The starting design is a 121-residue nanobody, modelled against a phospholipid-binding protein of the PBP family from Cohaesibacter.

Target sequence: MQLISPDFKNGDPLPQKSVSQGLGGEDLSPTLQWSGVPAEAKSLALTCYDPDAPTGSGFWHMIITNIPVSESGEISSATLPASAKSALNDAGTENFTGAYPPPDDPAHRYIFTLHALSLDEIEPDGMTGAYVRFNIMRNQLASASITGLFKNNG

Starting nanobody: QVQLQESGGGLVQAGGSLRLSCAASGRTSSLSLMGWFRQAPGTEREFVAAIIVKSERTYYADSVKGRFTISIDKAKNTVYLQMNSLKPEDTAVYYCAAKDSKWNINRAKYWGQGTQVTVSS

This is the structural model for those sequences.
């Protein structure tokens, strides 16, 4: 299972469109492309997590479940499938919130992960990002990640 | 309230070109994402293309990449779909769609009435 983006390579700077509007970005997820999803997968989930956020427990930028399975595919926040569901991210919105790390910090990691699941759905309503992740991990068949970096030069 | 009106549909030979227009009227200042869908008889409506109003970033279904181009005239609140190298499988009713956020065009709130495109072989 593989996850790539036409917008950046793993370990590269996060694309500017994926930075917060408050820092001149667009709050748009990168375009993500996958391949090699296991044939037994029943649904996909997509998350974006910043482990470096000074919250004591990171920062969830995006939590999406109920993405239809395909062996390969492409997704962005503008073109989510109609079946997709979301939990509130840690900014209190239902989709992607762009990067806005403190200006004193070193660059933060923004980890996008596609999860292939043995369940056909996870209902995220009323769950935190952490609890959605817990349900994902209990039912995960495979995963792939791509990480973007961003430093607020303030 | 937003109203969407499509135009430019018709009959065209395979390999030909056609340009669709979608004029938005009403409270259009809040629109952030606009796009095109199509539906052939006996099938589900499918995504064709979308555009972010402010940045003009574009998204395409794989079946139309390289053949179709979405664009916008912000002054007229009008979105276009230039369709080139048309194939009989492009025959469908084409619907304009719009949303007041830039998240998930497949859940668009506003829809046009549709315009028929027929591609003859």
């Amino acid at each position: 299972m593989q996850l790539i983006s036409p917008d950046f390579k793993n370990g590269d700077p996060l694309p500017q469109k994926s930075v917060s509007q408050g820092l001149g970005g667009e709050d748009l997820s990168p375009t993500l492309q996958w391949s090699g999803v296991p044939a037994e997968a029943k649904s996909l989930a997509l998350t974006c997590y910043d482990p470096d956020a000074p919250t004591g427990s990171g920062f969830w930028h995006m939590i999406i479940t109920n993405i239809p399975v395909s062996e390969s595919g492409e997704i962005s926040s503008a073109t989510l499938p109609a079946s997709a569901k979301s939990a509130l991210n840690d900014a209190g919105t239902e989709n992607f919130t762009g990067a806005y790390p403190p200006p004193d910090d070193p660059a933060h990691r923004y980890i996008f992960t596609l999860h292939a699941l043995s369940l056909d759905e996870i209902e995220p309503d009323g769950m935190t990002g952490a609890y959605v992740r817990f349900n994902i991990m209990r039912n995960q068949l495979a995963s792939a990640s791509i990480t973007g970096l961003f430093k607020n030069n303030g | 309230q937003v109203q969407l009106q499509e135009s430019g549909g018709g009959l065209v030979q395979a390999g030909g070109s056609l340009r669709l227009s979608c004029a938005a009227s009403g409270r259009t200042s809040s629109l952030s994402l606009m796009g095109w869908f199509r539906q052939a008889p006996g099938t589900e409506r499918e995504f064709v293309a979308a555009i972010i109003v402010k940045s003009e970033r574009t998204y395409y279904a794989d079946s139309v990449k390289g053949r179709f181009t979405i664009s916008i005239d912000k002054a007229k609140n009008t979105v276009y779909l230039q369709m080139n190298s048309l194939k009989p499988e492009d025959t469908a009713v084409y619907y304009c769609a719009a949303k007041d956020s830039k998240w998930n065009i497949n859940r668009a709130k506003y829809w046009g009435q549709g315009t028929q495109v027929t591609v003859s072989s």

Residues are numbered sequentially along each chain, without an antibody numbering scheme. The nanobody sits mostly on loops. Its CDR3 runs along the target from S77 to A84, hydrogen bonding to the backbone, while its L33, F47 and Y59 gather around target A78 and T79. CDR2 covers a second patch, made of target K17, E26 and L28.

All structures and effects described here are computed predictions, not measurements. Each mutant alters the nanobody and is compared with the template, meaning the best design so far.

The first mutation, R107S, shortens a CDR3 arginine that rests against target A82 and hydrogen bonds to the backbone of A82 and A84. In its presence, predicted binding is greatly diminished. The mutant has no reliable pose, plausibly because serine cannot reach the backbone that arginine holds.

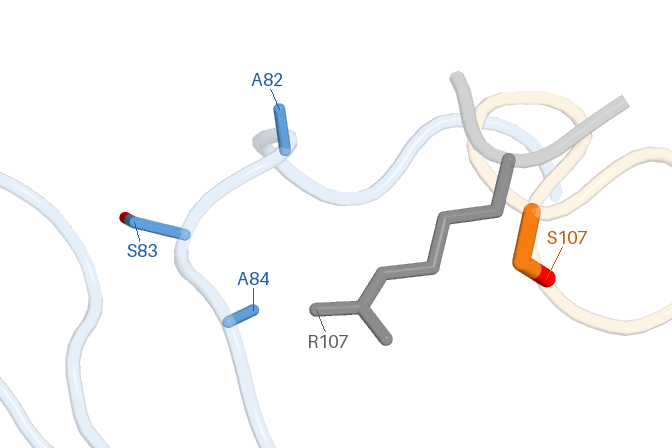
R107S beside target A82, S83 and A84, with the old side chain in gray, the new one in orange and target residues in blue. Here and below, any dashes link polar atoms that lie close in one sampled model; the text counts only contacts that most of the models share.

N106Y replaces the neighboring asparagine, which hydrogen bonds to the backbone of target L80 and touches A82. When it is introduced into the template, predicted binding declines. The tyrosine lies against target L80, P81 and A82 but lacks the hydrogen bond, suggesting that extra surface contact does not repay the lost polar link.

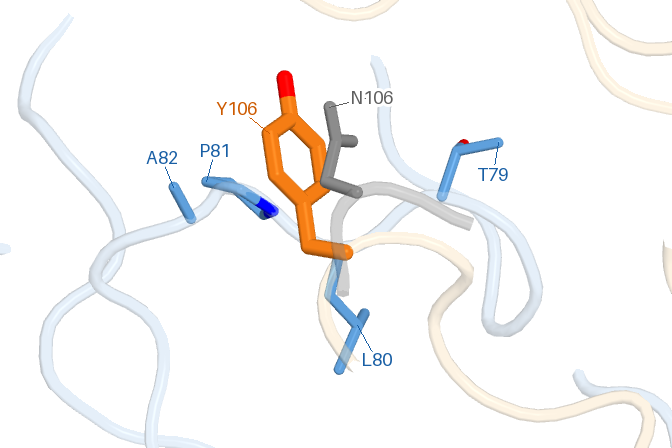
N106Y next to target T79, L80, P81 and A82.

In CDR2, S55D changes a serine that hydrogen bonds to target E26. This mutant is predicted to be a far weaker binder, and it cannot be placed with confidence. Charge repulsion is the likely reason, since aspartate puts one carboxylate beside another.

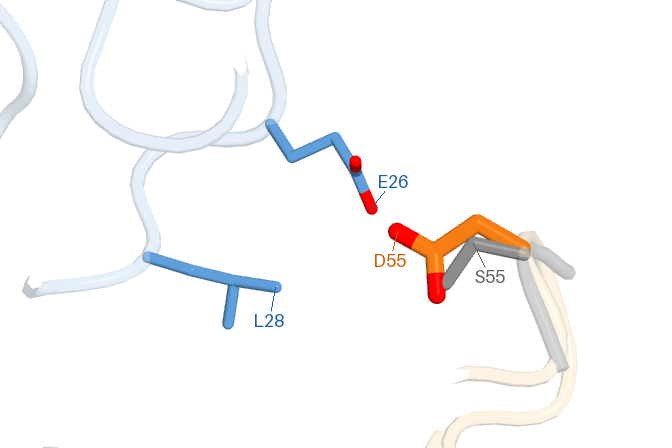
S55D laid onto the template's pose, near target E26 and L28.

W103L swaps out the CDR3 tryptophan that nestles against target S77, N95 and F96. The mutant is expected to bind much worse. No convincing pose emerges; leucine is still hydrophobic, but probably too small to cover the surface that the broad indole ring spans.

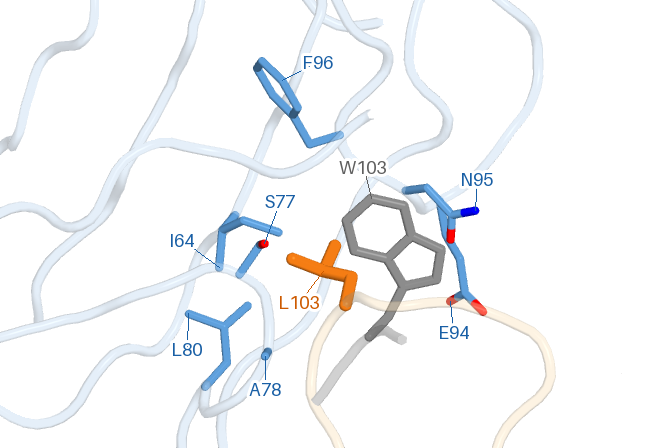
W103L among target residues including S77, N95 and F96.

K102A trims a CDR3 lysine that hydrogen bonds to the backbone of target E26 and leans on L28. With this mutation, modelled binding appears essentially unaffected, and the template keeps its lysine. Alanine only grazes target L28, S77 and A78. Nanobody W103 gains a hydrogen bond to the backbone of target E94, so either small adjustments compensate or the lysine contributes little.

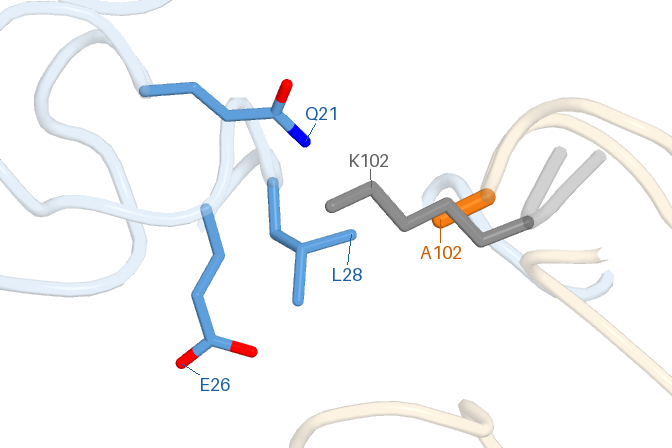
K102A with target Q21, E26 and L28.

I52L reshapes a CDR2 side chain that also touches target L28. When it enters the template, predicted binding drops. Leucine still meets L28, so the contacts do not explain the loss, though the shifted branch point may fit less snugly.

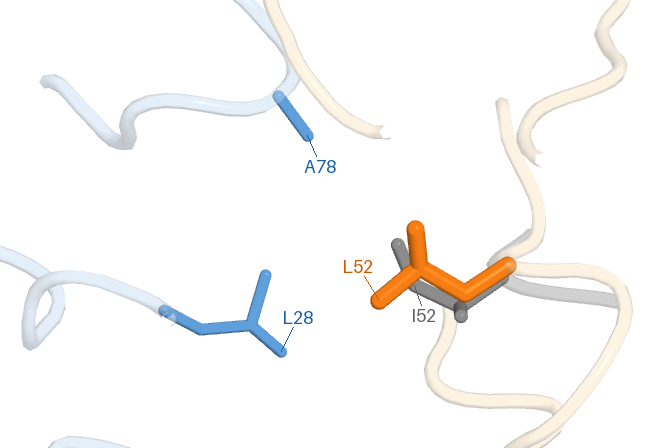
I52L near target L28 and A78.

I105W+R107S alters two CDR3 residues: I105, whose backbone pairs with that of target A78, and R107, which holds the backbone of target A82 and A84. The double mutant is a far weaker binder in the prediction, with no dependable pose. R107S alone does similar damage, so the tryptophan's own effect is unknown.

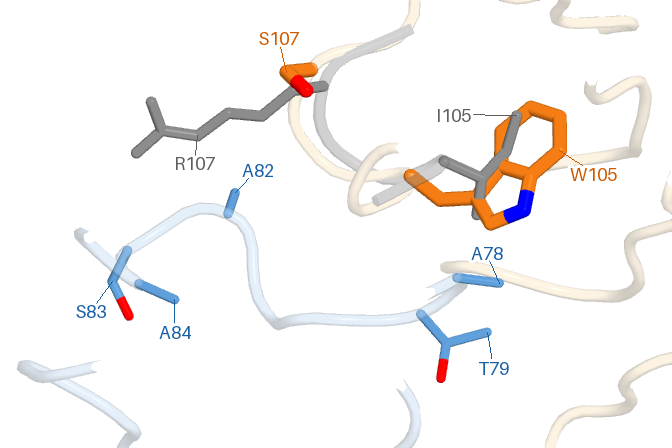
I105W+R107S laid onto the template's pose, with target A78, T79, A82, S83 and A84.

R57P+K102F replaces the CDR2 arginine, which touches target K17 and forms a salt bridge with E26, along with the lysine that contacts target E26 and L28. This mutant is expected to bind much worse, and its placement is uncertain. Proline may distort CDR2, or phenylalanine may crowd a site that accepts alanine, but the two effects cannot be separated.

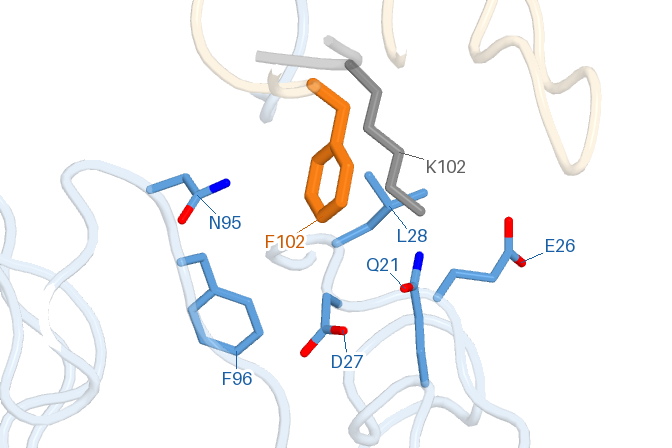
K102F among target residues including Q21, E26, D27 and L28.

K102L+R107N changes that same lysine together with the arginine that reaches target A82 and A84. In the presence of both mutations, computed binding is sharply diminished, and no clear pose is found. Since position 102 tolerates alanine and position 107 does not tolerate serine, the lost arginine is the likelier cause.

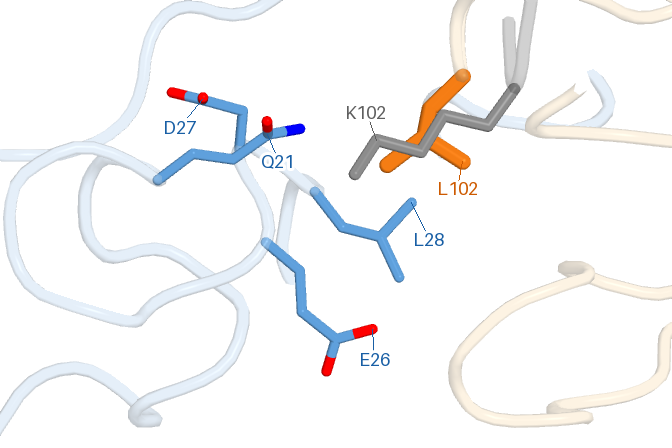
K102L beside target Q21, E26, D27 and L28.

N104R changes a CDR3 residue that pairs backbone to backbone with target S77 and A78 and touches L80. When it is introduced, predicted binding falls steeply. There is no trustworthy pose to inspect, but a long, charged side chain may not fit here without disturbing the backbone pairing.

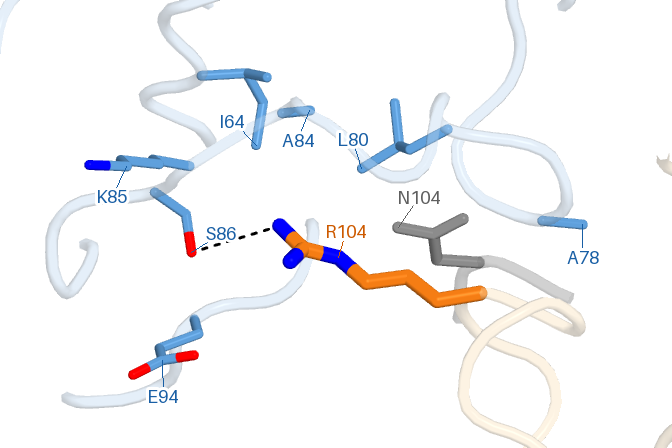
N104R amid target residues including A78, L80, A84, K85 and E94.

I52M+R57Q alters two CDR2 residues, the isoleucine against target L28 and the arginine beside target K17 and E26. The mutant is predicted to be a much weaker binder and has no well-defined pose. Position 52 is sensitive even to leucine, so methionine may fit poorly, though losing the salt bridge could also contribute.

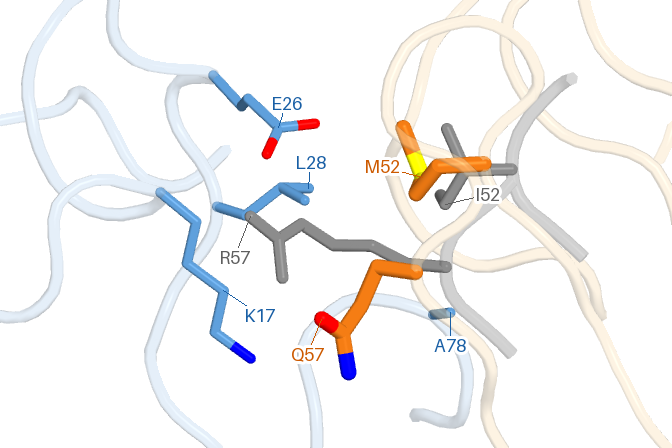
I52M+R57Q with target K17, E26, L28 and A78.

K102A+N106Y combines two earlier mutations, removing side chains that hydrogen bond to the backbone of target E26 and L80, respectively. The pair is expected to bind worse. Alanine again makes only glancing contact, and tyrosine again covers target L80, P81 and A82 without a hydrogen bond. The result resembles N106Y alone, which probably accounts for it.

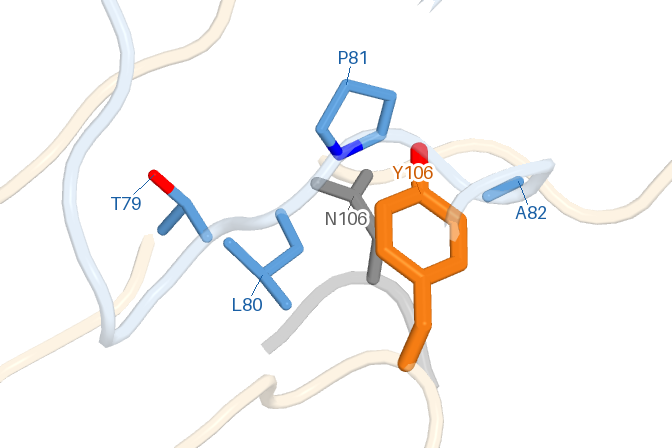
N106Y in the double mutant, beside target T79, L80, P81 and A82.

R57Y replaces only the arginine that forms a salt bridge with target E26 while sitting close to the positive K17. With this mutation, predicted binding is enhanced, and the mutant becomes the template. The tyrosine rests on target K17 and L28. Nanobody K102 picks up a salt bridge to target E26, while nanobody S55 loses its hydrogen bond there. The gain plausibly comes from easing the repulsion with K17 while keeping contact with the patch.

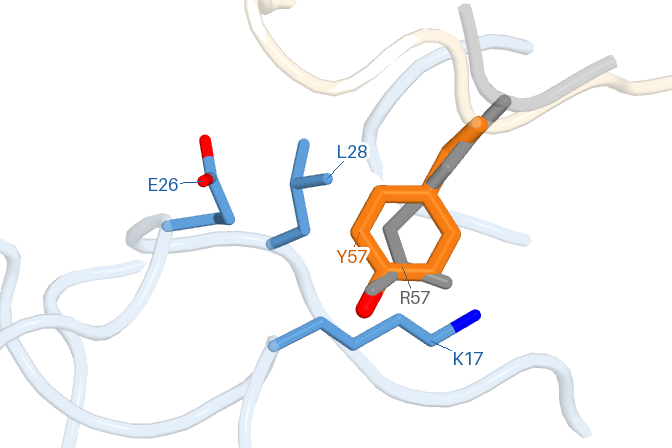
R57Y beside target K17, E26 and L28.

Y57W+Y59Q enlarges the new ring against target K17 and L28 and replaces the tyrosine lying across target S76, A78 and T79. When the pair is introduced, predicted binding declines sharply, leaving no credible pose. Tryptophan may be too bulky, glutamine may be a poor substitute for a flat ring, or both.

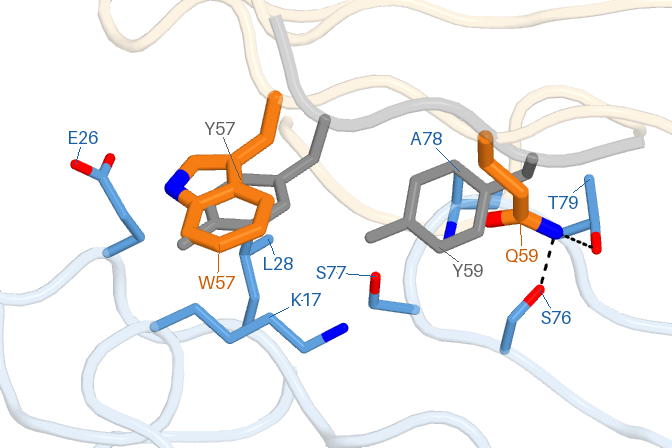
Y57W+Y59Q with target K17, E26, L28 and S76 through T79.

N104H replaces the asparagine that pairs with target S77 and A78 and, in this template, both touches L80 and hydrogen bonds to its backbone. The mutant is a weaker binder in the prediction. Histidine contacts target S77, T79 and L80 and keeps the S77 pairing, but the hydrogen bonds to A78 and L80 vanish. New polar contacts elsewhere, with target E26 and D27, apparently cannot offset a rigid ring that loosens the hold on this loop.

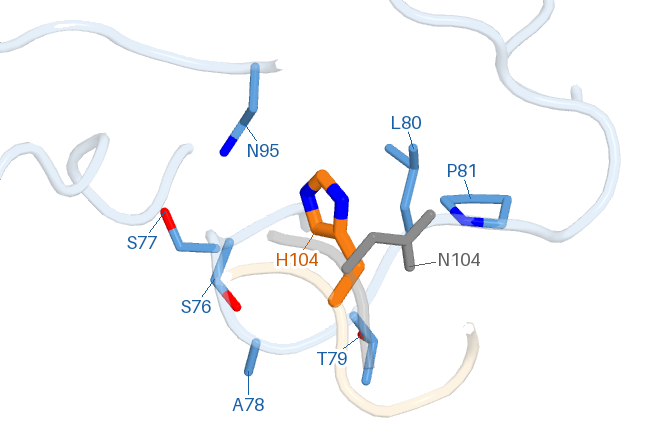
N104H alongside target S76 through P81 and N95.

Y57H+N104Q puts a smaller ring in place of the tyrosine on target K17 and L28, and lengthens the asparagine at target S77, A78 and L80 by one carbon. This mutant is expected to bind better, and both mutations pass into the template. H57 stays against target K17 and hydrogen bonds to E26. Q104 keeps the backbone pairing and the contact with target L80, trading its hydrogen bond there for bonds to the backbone of P81 and A84.

Nearby, nanobody S55 regains its hydrogen bond to target E26, nanobody K102 loses its salt bridge, and nanobody N106 adds a bond to the backbone of target T79. A richer hydrogen bond network is a reasonable explanation, although neither mutation is tested alone.

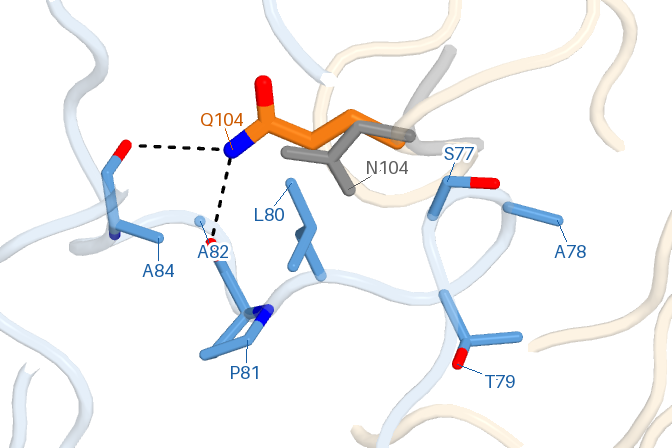
N104Q alongside target S77 through A82 and A84.

W103L+R107Y changes the tryptophan now resting on target S77 and N95 and the arginine bonded to the backbone of target A82 and A84. In their presence, predicted binding is greatly diminished, and the template stays as it is. The pose is unresolved. W103L was already damaging alone, and tyrosine probably cannot reproduce arginine's hydrogen bonds.

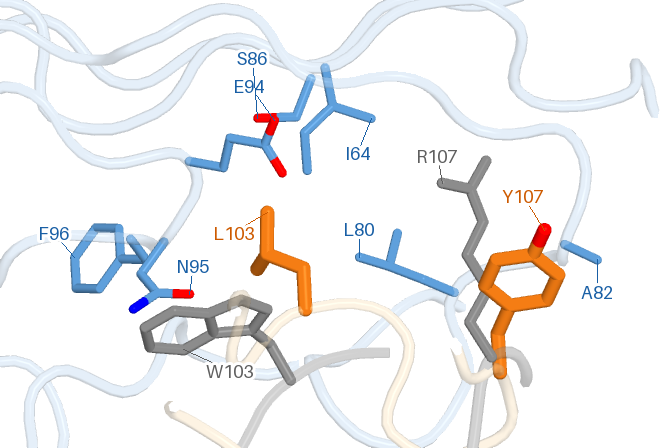
W103L+R107Y among target residues including L80, A82, E94, N95 and F96.

The best design overall is the starting nanobody with R57H+N104Q. It is predicted to bind far better than the start, with moderate confidence in the modelled interface.

Final nanobody: QVQLQESGGGLVQAGGSLRLSCAASGRTSSLSLMGWFRQAPGTEREFVAAIIVKSEHTYYADSVKGRFTISIDKAKNTVYLQMNSLKPEDTAVYYCAAKDSKWQINRAKYWGQGTQVTVSS

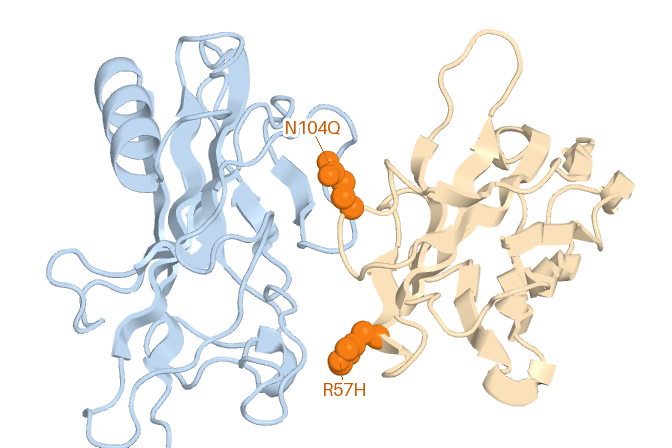
The final complex, with the target in pale blue, the nanobody in pale orange and the side chains changed by R57H+N104Q as orange spheres.

Against this target, the predictions favor a CDR3 that hydrogen bonds to the exposed backbone from S77 to A84. Nanobody positions 104 and 105 supply the backbone pairing. Position 104 does best with a neutral amide, glutamine in the best design, and worse with histidine or arginine. Asparagine is preferred over tyrosine at 106, and the long arginine at 107 and broad tryptophan at 103 are worth keeping, since every mutant lacking either fares far worse. Position 102 is more forgiving, at least of alanine.

At the target's K17, E26 and L28 patch, the predictions favor a nanobody with isoleucine at 52, a small hydrogen bond donor such as serine at 55, and a modest, largely uncharged ring at 57: tyrosine, or histidine alongside Q104. Nanobody Y59 is a sensible residue to retain over target A78 and T79, though it is changed only in a pair. The things to avoid are like charges beside target E26 or K17, and bulkier side chains that gain surface contact at the cost of hydrogen bonds to the target's backbone.